# Tuning a nanobody against a maltose acetyltransferase domain-containing protein

The target was a maltose acetyltransferase domain-containing protein from Eubacteriales, possibly just one domain of it.

Target sequence: MNTLDIMKHPAAYVSGYENTPTEEQNRAKQLCWEYNRTAPNEQEKRRSILQTLLGTCSPMTGIEPDFHCDYGFNIHTHGLAVINYNCVILDTSPVNIDVSR

Starting nanobody (VHH): QVQLVESGGGLVQAGGSLRLSCAASGSTSNILAIGWYRQAPGKQRELVAVISIDGLTDYADSVEGRSTISSDNAKNTVYLQLSSLKPEDTAVYYCNAYKRISRRRRDFIPYWGQGTQVTVSS

This is the structural model for those sequences.
Amino acid sequence: MNTLDIMKHPAAYVSGYENTPTEEQNRAKQLCWEYNRTAPNEQEKRRSILQTLLGTCSPMTGIEPDFHCDYGFNIHTHGLAVINYNCVILDTSPVNIDVSR
Amino acid sequence: QVQLVESGGGLVQAGGSLRLSCAASGSTSNILAIGWYRQAPGKQRELVAVISIDGLTDYADSVEGRSTISSDNAKNTVYLQLSSLKPEDTAVYYCNAYKRISRRRRDFIPYWGQGTQVTVSS
């Protein structure tokens, strides 16, 4: 089982700095950088970036820039999911977000 | 300000179907989405399905492929069609509506119905 498979399990963890998936971290940094440079009226572009970044992206997800996360693939939004300004999510394990949770 | 009335719950055999209805009345302006949640005994309330005013939908994994949420805007009513029902679908099903409270913030107030019991026998 590789490091990525371990990170996707709710009870798993990754020990040691050298075992972290740097490629996936750099991918998330690039996508967040692009997201945070979008204008408020570029809603389709924002949605496209979130659909690429997040593991699960509800059609009703709204995130106000600036946004940062470690990986993105462990972030799962459901229903009306709203994340306000300047949020940082360290998704080394799965994170599930909706309004009622 | 917003009243939500659920109907359509009841007892059904495994494999059967039910259609739940949620009728909204009162101050229904600025409602952005109407959803269905369920709560089984000893468990946390969980999302089942939600539909936005724009017609976008989202479903919980546990009911995807077995449920359809739809709206009839002329009647201010949202429907949840459940099929291939299983005993684990037994729960109280709640309708809720999310209403925007501020033009400046992405804050929403949820309004909840009283709930309707769905019981699926084996």
């Amino acid at each position: 089982m590789n490091t990525l498979d371990i990170m996707k399990h709710p009870a798993a963890y990754v020990s040691g700095y050298e075992n972290t998936p740097t490629e996936e971290q750099n991918r998330a940094k690039q996508l967040c950088w692009e997201y945070n440079r979008t204008a408020p009226n570029e809603q389709e572009k924002r949605r496209s970036i979130l659909q690429t970044l997040l593991g699960t992206c509800s059609p009703m997800t709204g995130i106000e820039p600036d946004f940062h996360c470690d990986y993105g693939f462990n972030i799962h939004t459901h229903g009306l999911a709203v994340i306000n300004y300047n949020c940082v999510i360290l998704d080394t394990s799965p994170v599930n977000i909706d309004v009622s949770r | 300000q917003v009243q939500l009335v659920e109907s359509g719950g009841g007892l059904v055999q495994a494999g059967g179907s039910l259609r739940l209805s949620c009728a909204a009345s009162g101050s229904t302006s600025n409602i952005l989405a109407i959803g269905w949640y369920r709560q089984a005994p000893g468990k946390q309330r969980e999302l089942v399905a939600v539909i936005s005013i724009d017609g976008l939908t989202d479903y919980a994994d546990s009911v995807e492929g077995r449920s359809t949420i739809s709206s009839d805007n002329a009647k201010n009513t949202v429907y949840l069609q459940l099929s291939s029902l299983k005993p684990e679908d037994t729960a109280v099903y709640y309708c809720n509506a999310y209403k925007r409270i501020s033009r400046r913030r992405r804050d929403f107030i949820p309004y909840w119905g009283q709930g309707t019991q769905v019981t699926v026998s084996s």

The site comprised the target's strand residues His78 and Val82 and its loop residues Ser58, Pro59, Met60, Glu64, Gly79, Leu80, Asn84 and Asp98 through Arg101. Numbering is sequential along each chain, without an antibody scheme. All structures and changes in binding here were computed, not measured.

## Trial 1

Introducing Leu56→Gly/Phe108→Val into the binder decreased its predicted affinity. Leu56 in CDR2 had rested on the target's Pro59, and Phe108 in CDR3 on the target's Leu80 and Val82. The variant had no reliable pose, so the loss of hydrophobic bulk at both spots is only a plausible cause. The starting design stayed.

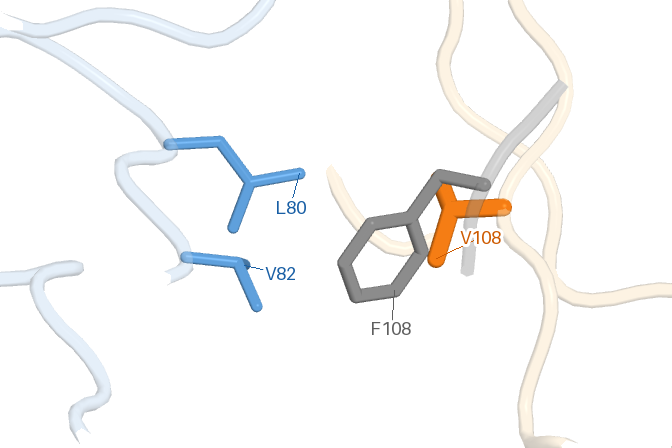
Phe108→Val overlaid on the earlier pose, with the old side chain gray, the new one orange and target Leu80 and Val82 blue. Only one of the repeated predictions is pictured each time, with dashes for its possible hydrogen bonds; a bond that most other predictions lack is treated as absent in the text.

## Trial 2

For the modelled complex, Leu56→Phe/Asp58→Ser/Tyr98→Val/Phe108→Leu was an affinity-reducing change and was dropped. All four original residues touched the target, including Asp58 in CDR2, which lay against target Pro59 and hydrogen-bonded to the backbone of target Gly79. No dependable pose emerged to show which replacement mattered.

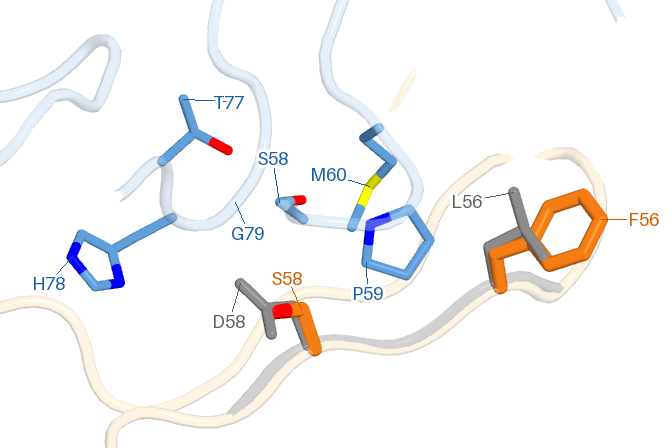
Asp58→Ser and Leu56→Phe overlaid on the earlier pose, near target Pro59, Met60 and Gly79.

## Trial 3

Tyr98→Val/Arg106→Lys/Phe108→Leu/Ile109→Val, when placed in the starting design, left predicted binding about where it was. These CDR3 mutations preserved much of the chemistry: Lys106 kept the salt bridge to target Glu64, and Leu108 still covered target Leu80 and Val82. Val98 held on to target Leu80 but no longer reached Val99, and binder position 109 had no steady contact either way. Nothing was carried forward.

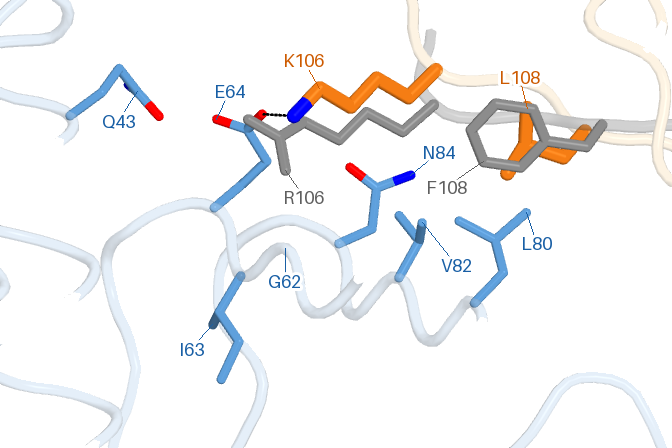
Arg106→Lys and Phe108→Leu beside target Glu64, Leu80 and Val82.

## Trial 4

The thing to know about Ile34→Met/Thr57→Ile/Tyr98→Thr/Arg106→Lys is that it strengthened the predicted interaction. Lys106 retained the salt bridge to target Glu64 and added a backbone hydrogen bond to target Asn84. Thr98 kept target Leu80 and gave up Val99, while the binder's Tyr37 and Trp112 gained packing on target Val99 and Ser100, respectively.

Removing the bulky tyrosine may have let the framework settle closer, though no mutation was isolated. Met34 in CDR1 made no steady contact, and Ile57 in CDR2 only grazed the target. All four mutations were kept.

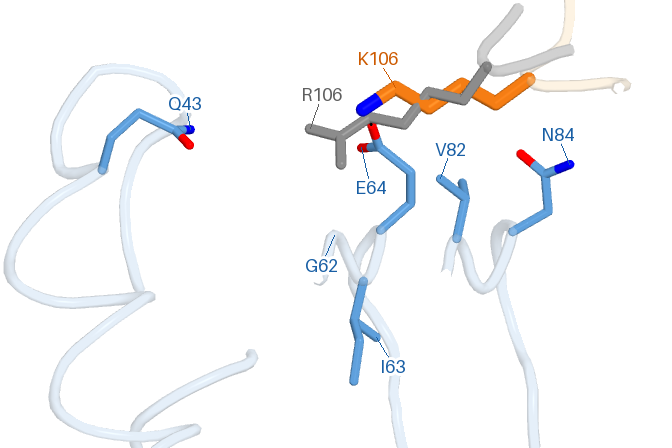
Arg106→Lys with target Glu64, Val82 and Asn84.

## Trial 5

Judged against the best design so far, the Arg100→Leu/Phe108→Leu variant's predicted hold was firmer. Phe108 had by now been touching only target Val82, whereas Leu108 reached Leu80 too. The binder's Leu32 and Ala33 also closed onto target Leu80, and its Arg105 gained a backbone hydrogen bond to target Asn84. Binder position 100 in CDR3 had no steady contact, but could have influenced the loop's shape. Both mutations were carried forward.

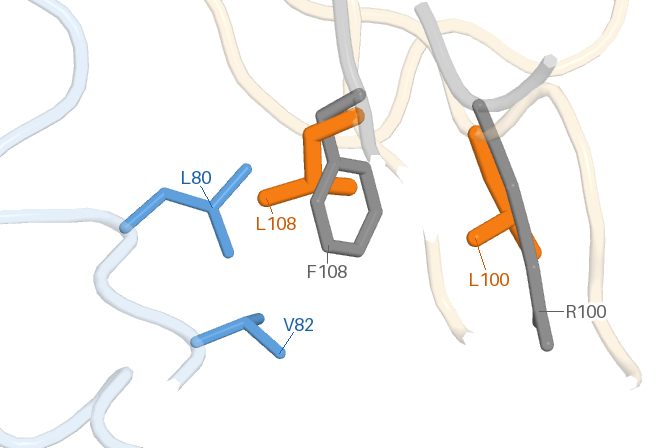
Phe108→Leu and Arg100→Leu, shown with target Leu80 and Val82.

## Trial 6

Introducing Asp58→Leu/Lys106→Gln sharply decreased predicted affinity, and the pair was discarded. Leucine's side chain cannot replace the hydrogen bond from Asp58 to target Gly79, and neutral glutamine cannot form a salt bridge with target Glu64. Two polar anchors were probably lost together, although there was no trustworthy pose to inspect.

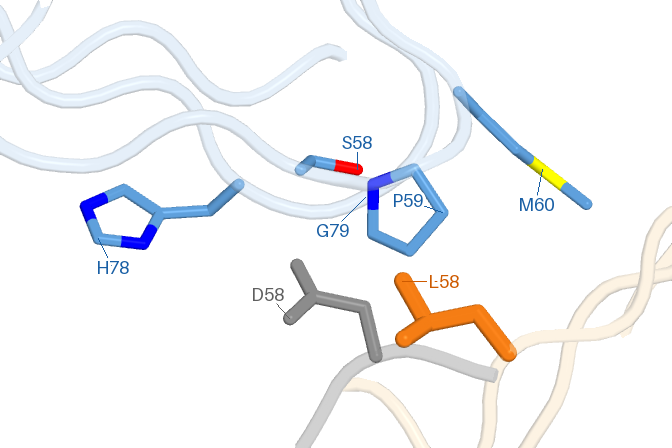
Asp58→Leu near target Pro59, His78 and Gly79.

## Trial 7

In the modelled complex, Ile57→Thr/Thr98→Val was roughly affinity-neutral and was not adopted. Binder position 57 only brushed target Pro59 and Met60 with either side chain. Val98, similar in shape to threonine, kept target Leu80 but lost Val99. The binder's Tyr37 traded target Val99 for Asp98 and Arg101, so gains may have offset losses.

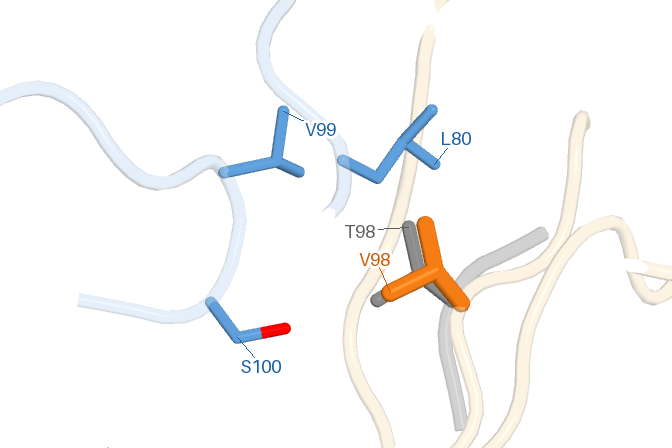
Thr98→Val with target Leu80, Val99 and Ser100.

## Trial 8

The main point about Val50→Ser/Pro110→Ile is that it greatly weakened the predicted interaction. Val50 in CDR2 had fitted against target Met60 and Gly79, which the smaller, polar serine hardly reached, and the binder's Leu108 lost target Leu80. Ile110 in CDR3 remained as peripheral as the proline. Lost hydrophobic packing is a reasonable explanation, though removing proline may also have loosened the loop. Neither mutation was kept.

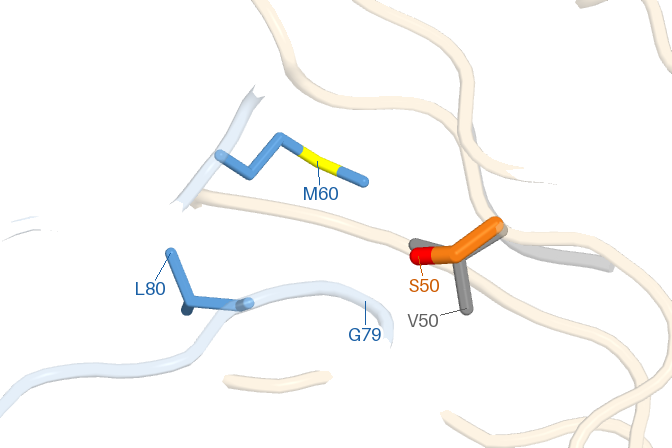
Val50→Ser beside target Met60, Gly79 and Leu80.

## Trial 9

Ala33→Ile/Pro110→Met, when placed in the best design so far, shifted predicted binding very unfavorably and was rejected. Ala33 in CDR1 had sat against target Leu80, perhaps with no room for a branched side chain, while Pro110 had only skimmed target Val99. Without a reliable pose, crowding remained a guess.

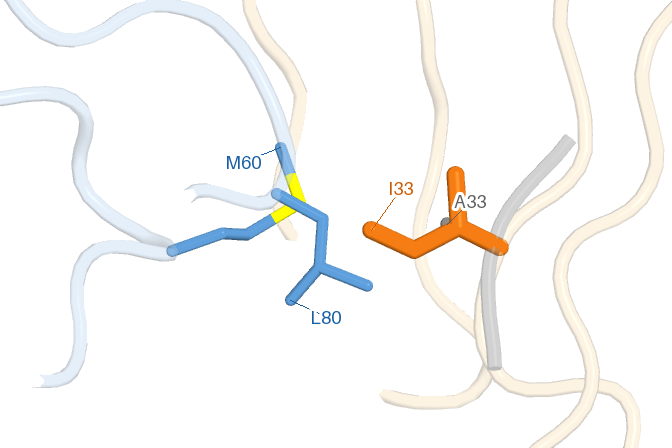
Ala33→Ile with target Met60 and Leu80.

## Trial 10

Compared with the best design so far, the Ala33→Leu/Asp58→Met/Arg105→Leu/Leu108→Ile variant's predicted hold was far looser, so it was set aside. It could not be placed with confidence. Binder positions 33 and 108 both changed shape next to target Leu80, and methionine removed the carboxylate facing target Gly79. Arg105's bond to target Asn84 was a backbone one, making its replacement harder to interpret.

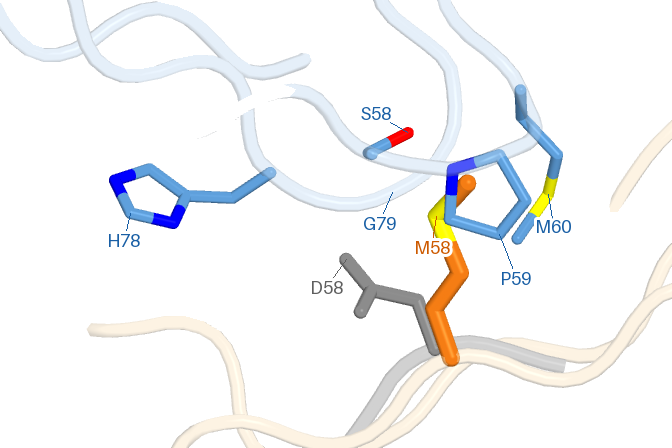
Asp58→Met overlaid on the earlier pose, near target Pro59, His78 and Gly79.

## Trial 11

Introducing Leu32→Asp/Ile57→Pro/Asp58→Glu/Asp107→Thr greatly decreased predicted affinity, and none was retained. No clear pose resulted, but there were several suspects. Asp32 put a charge where leucine had met target Leu80, Pro57 could have distorted CDR2, and Glu58 lengthened the side chain facing target Gly79. The binder's Asp107 had made only glancing contact with target Asn84.

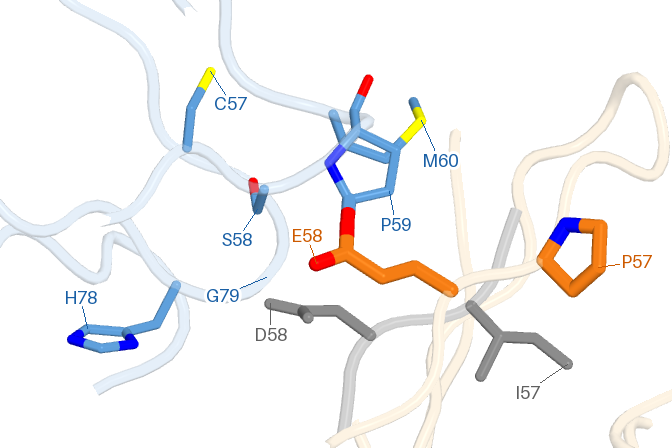
Asp58→Glu and Ile57→Pro near target Pro59, Met60 and Gly79.

## Trial 12

For the modelled complex, Leu56→Asn/Ile57→Met was an affinity-reducing change and was dropped. Leu56 had packed against target Met60, whereas polar Asn56 scarcely reached it. Binder position 57 stayed marginal. A new backbone hydrogen bond from binder Arg104 to target Tyr85 apparently did not compensate, which suggests that the nonpolar contact at 56 was useful.

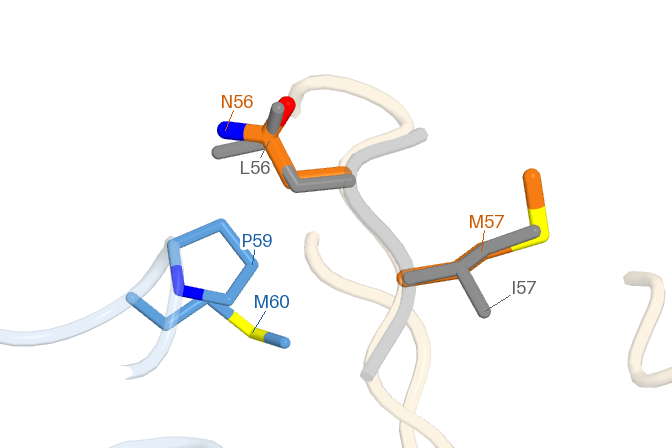
Leu56→Asn and Ile57→Met beside target Pro59 and Met60.

## Trial 13

Asp58→Glu/Leu108→Gln, placed in the best design so far, moved predicted binding strongly for the worse and was rejected. The contacts alone did not explain this. Glu58 kept the bond to target Gly79 and added one to target Ser58, while Gln108 still lay on target Leu80 and Val82. Burying a polar amide on that greasy patch, or accommodating the longer acid, may have been costly.

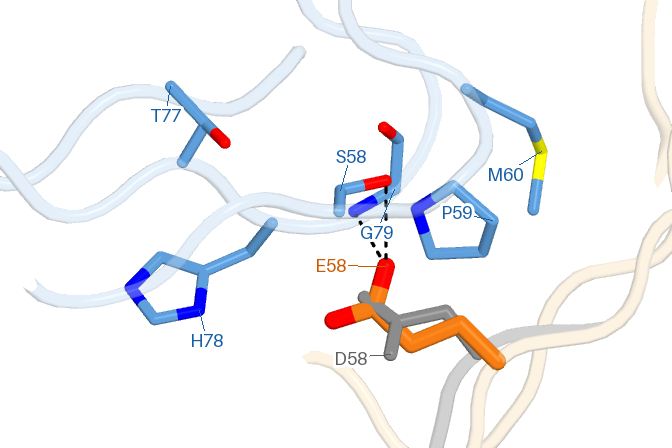
Asp58→Glu with target Ser58, Pro59, His78 and Gly79.

## Trial 14

The thing to know about Ala33→Val/Leu56→Trp/Ile57→Thr/Leu108→Ser is that it severely weakened the predicted interaction. It added bulk where Ala33 had met target Leu80 and where Leu56 had met target Met60, and put a small polar residue in place of the leucine covering target Leu80 and Val82. No credible pose was available to separate these effects, and the variant was discarded.

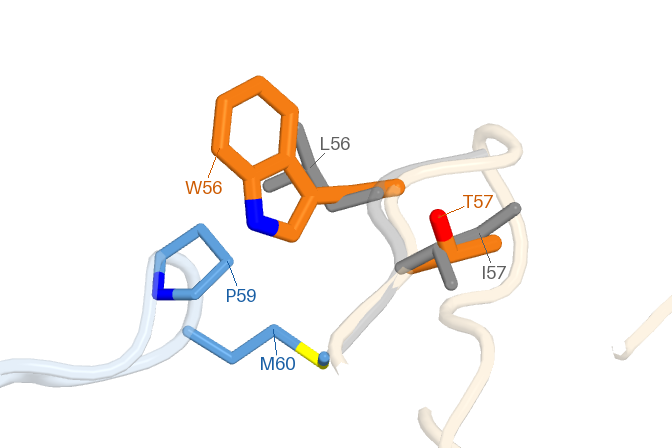
Leu56→Trp and Ile57→Thr overlaid on the earlier pose, beside target Pro59 and Met60.

## Trial 15

Judged against the best design so far, the Ile57→Pro/Arg105→Lys/Leu108→Ala/Pro110→Ser variant's predicted hold was much looser. Alanine was probably too short to span target Leu80 and Val82 as Leu108 had. Adding a proline to CDR2 and removing one from CDR3 could also have reshaped both loops. The pose was uncertain, and nothing was kept.

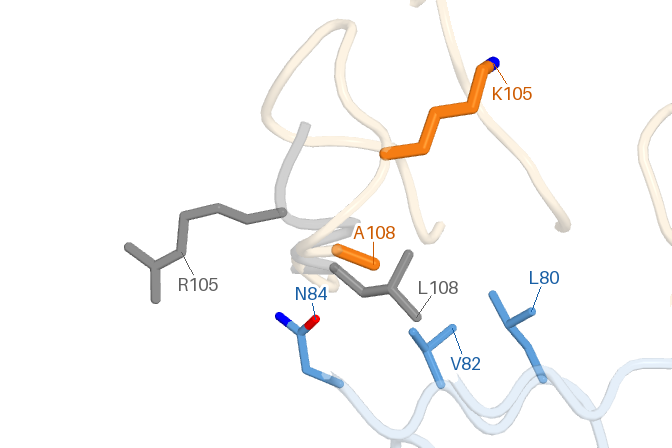
Leu108→Ala and Arg105→Lys with target Leu80, Val82 and Asn84.

## Trial 16

Introducing Ala33→Gly/Ser52→Ala/Leu56→Pro/Arg105→Asn cut predicted affinity steeply, and the set was dropped. The binder shifted on the site. Gly33, lacking alanine's methyl group, nearly lost target Leu80, Pro56 lay on target Pro59 instead of Met60, and Asn105 lacked the backbone bond to target Asn84. Ala52 in CDR2 still met target Met60 as serine had, so the damage more likely arose elsewhere.

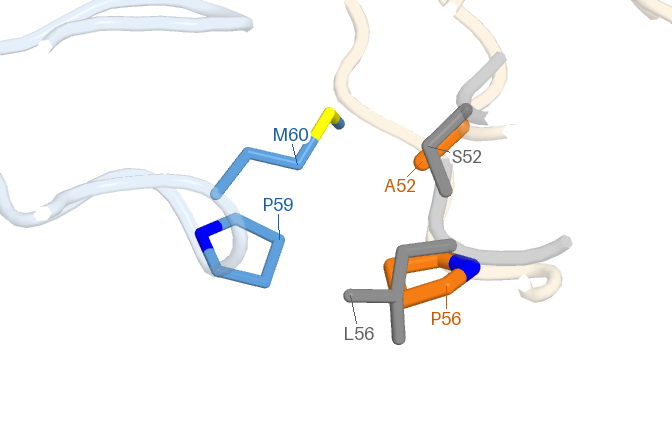
Leu56→Pro and Ser52→Ala near target Pro59 and Met60.

## Trial 17

In the modelled complex, Leu32→Val/Val50→Tyr/Arg105→Tyr/Pro110→Met was strongly affinity-reducing and was not adopted. Tyr50 added target Leu80 to valine's contacts, Met110 settled on target Val99 and Ser100, and Tyr105 kept the backbone bond to target Asn84. However, the binder's Val32 only grazed target Leu80, and its Ala33 lost that contact. The large ring at 50 may have displaced CDR1, at a cost the new packing did not repay.

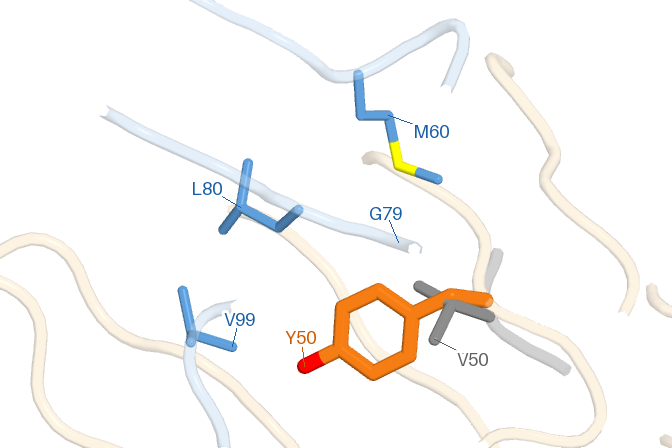
Val50→Tyr with target Met60, Gly79, Leu80 and Val99.

## Trial 18

Asp58→His/Thr98→Asn/Arg105→Asp/Pro110→Gly, when placed in the best design so far, shifted predicted binding very unfavorably and was rejected. Histidine put a ring where Asp58 had bonded to target Gly79, Asn98 was more polar than the threonine on target Leu80 and Val99, and Gly110 could have made CDR3 floppier. With no dependable pose, these remained possibilities.

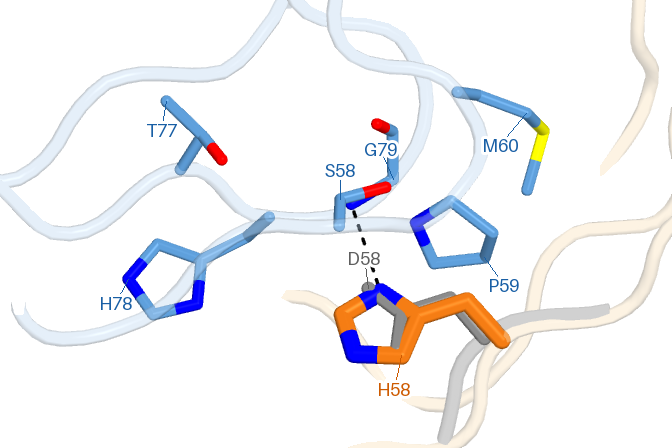
Asp58→His near target Pro59, His78 and Gly79.

## Trial 19

The main point about Arg103→Pro/Leu108→Phe is that it strengthened the predicted interaction, and both mutations were kept. Phe108 covered target Leu80 and Val82 and extended to Val99. The binder's Tyr37 left target Val99 to hydrogen-bond with target Asp98 and lean on Arg101, while its Leu32 and Ala33 released target Leu80.

Pro103 made no steady contact but may have stiffened CDR3 in a shape that suited the ring. The opposite swap at 108 had been part of the gain in trial 5, so neither residue was shown to be superior on its own.

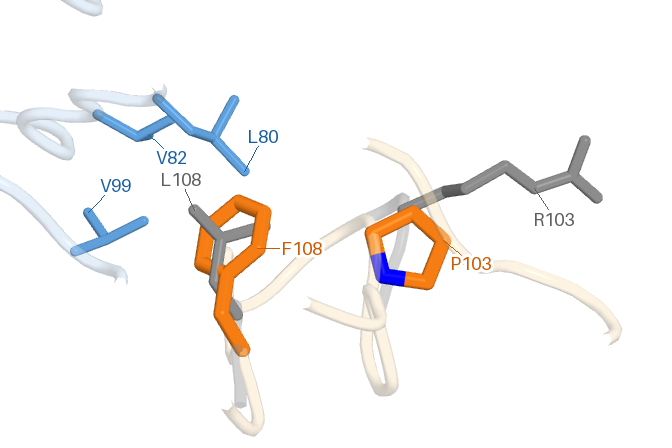
Leu108→Phe and Arg103→Pro, shown with target Leu80, Val82 and Val99.

## The final design

Trial 19 gave the best design overall, with a confidently modelled interface and far better predicted binding than the start. It carried Ile34→Met/Thr57→Ile/Tyr98→Thr/Arg100→Leu/Arg103→Pro/Arg106→Lys, with position 108 back at phenylalanine.

Final sequence: QVQLVESGGGLVQAGGSLRLSCAASGSTSNILAMGWYRQAPGKQRELVAVISIDGLIDYADSVEGRSTISSDNAKNTVYLQLSSLKPEDTAVYYCNATKLISPRRKDFIPYWGQGTQVTVSS

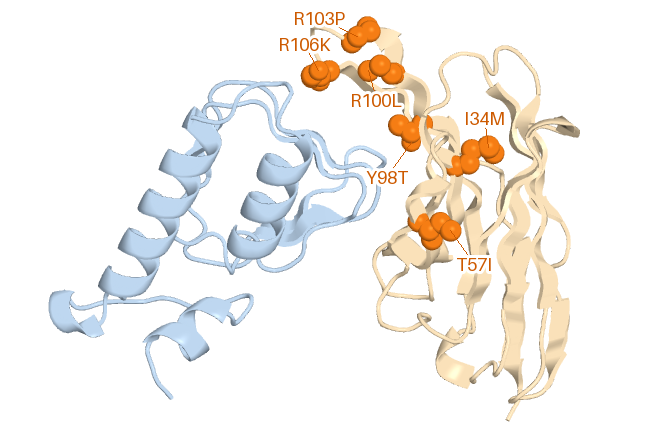
The final complex, with the target pale blue, the binder pale orange and side chains that differ from the start as orange spheres.

## What this target wants from a binder

The predictions favored nonpolar cover for the target's hydrophobic residues: Phe or Leu at binder position 108 over target Leu80 and Val82, and binder Val50 and Leu56 against target Met60. Two polar anchors accompanied that packing. Binder Asp58 bonded to the backbone of target Gly79, and every variant that replaced it fared worse, even with glutamate. A positive residue at binder 106, Lys or Arg, paired with target Glu64.

A compact Thr or Val fitted at binder 98, and framework Tyr37 and Leu47 extended the interface to target Asp98 and His78. Binder Leu100 and Pro103 came with improvements despite making no steady contact, perhaps by shaping CDR3.

The predictions argued against small or polar residues at binder 108, Ser or Tyr at 50, and replacing Ala33, Leu56, Asp58 or Pro110. Because the mutations always came in groups, these are patterns across variants rather than isolated effects. Overall, the predictions favored keeping the size and polarity of the central side chains matched to the site over simply adding contacts.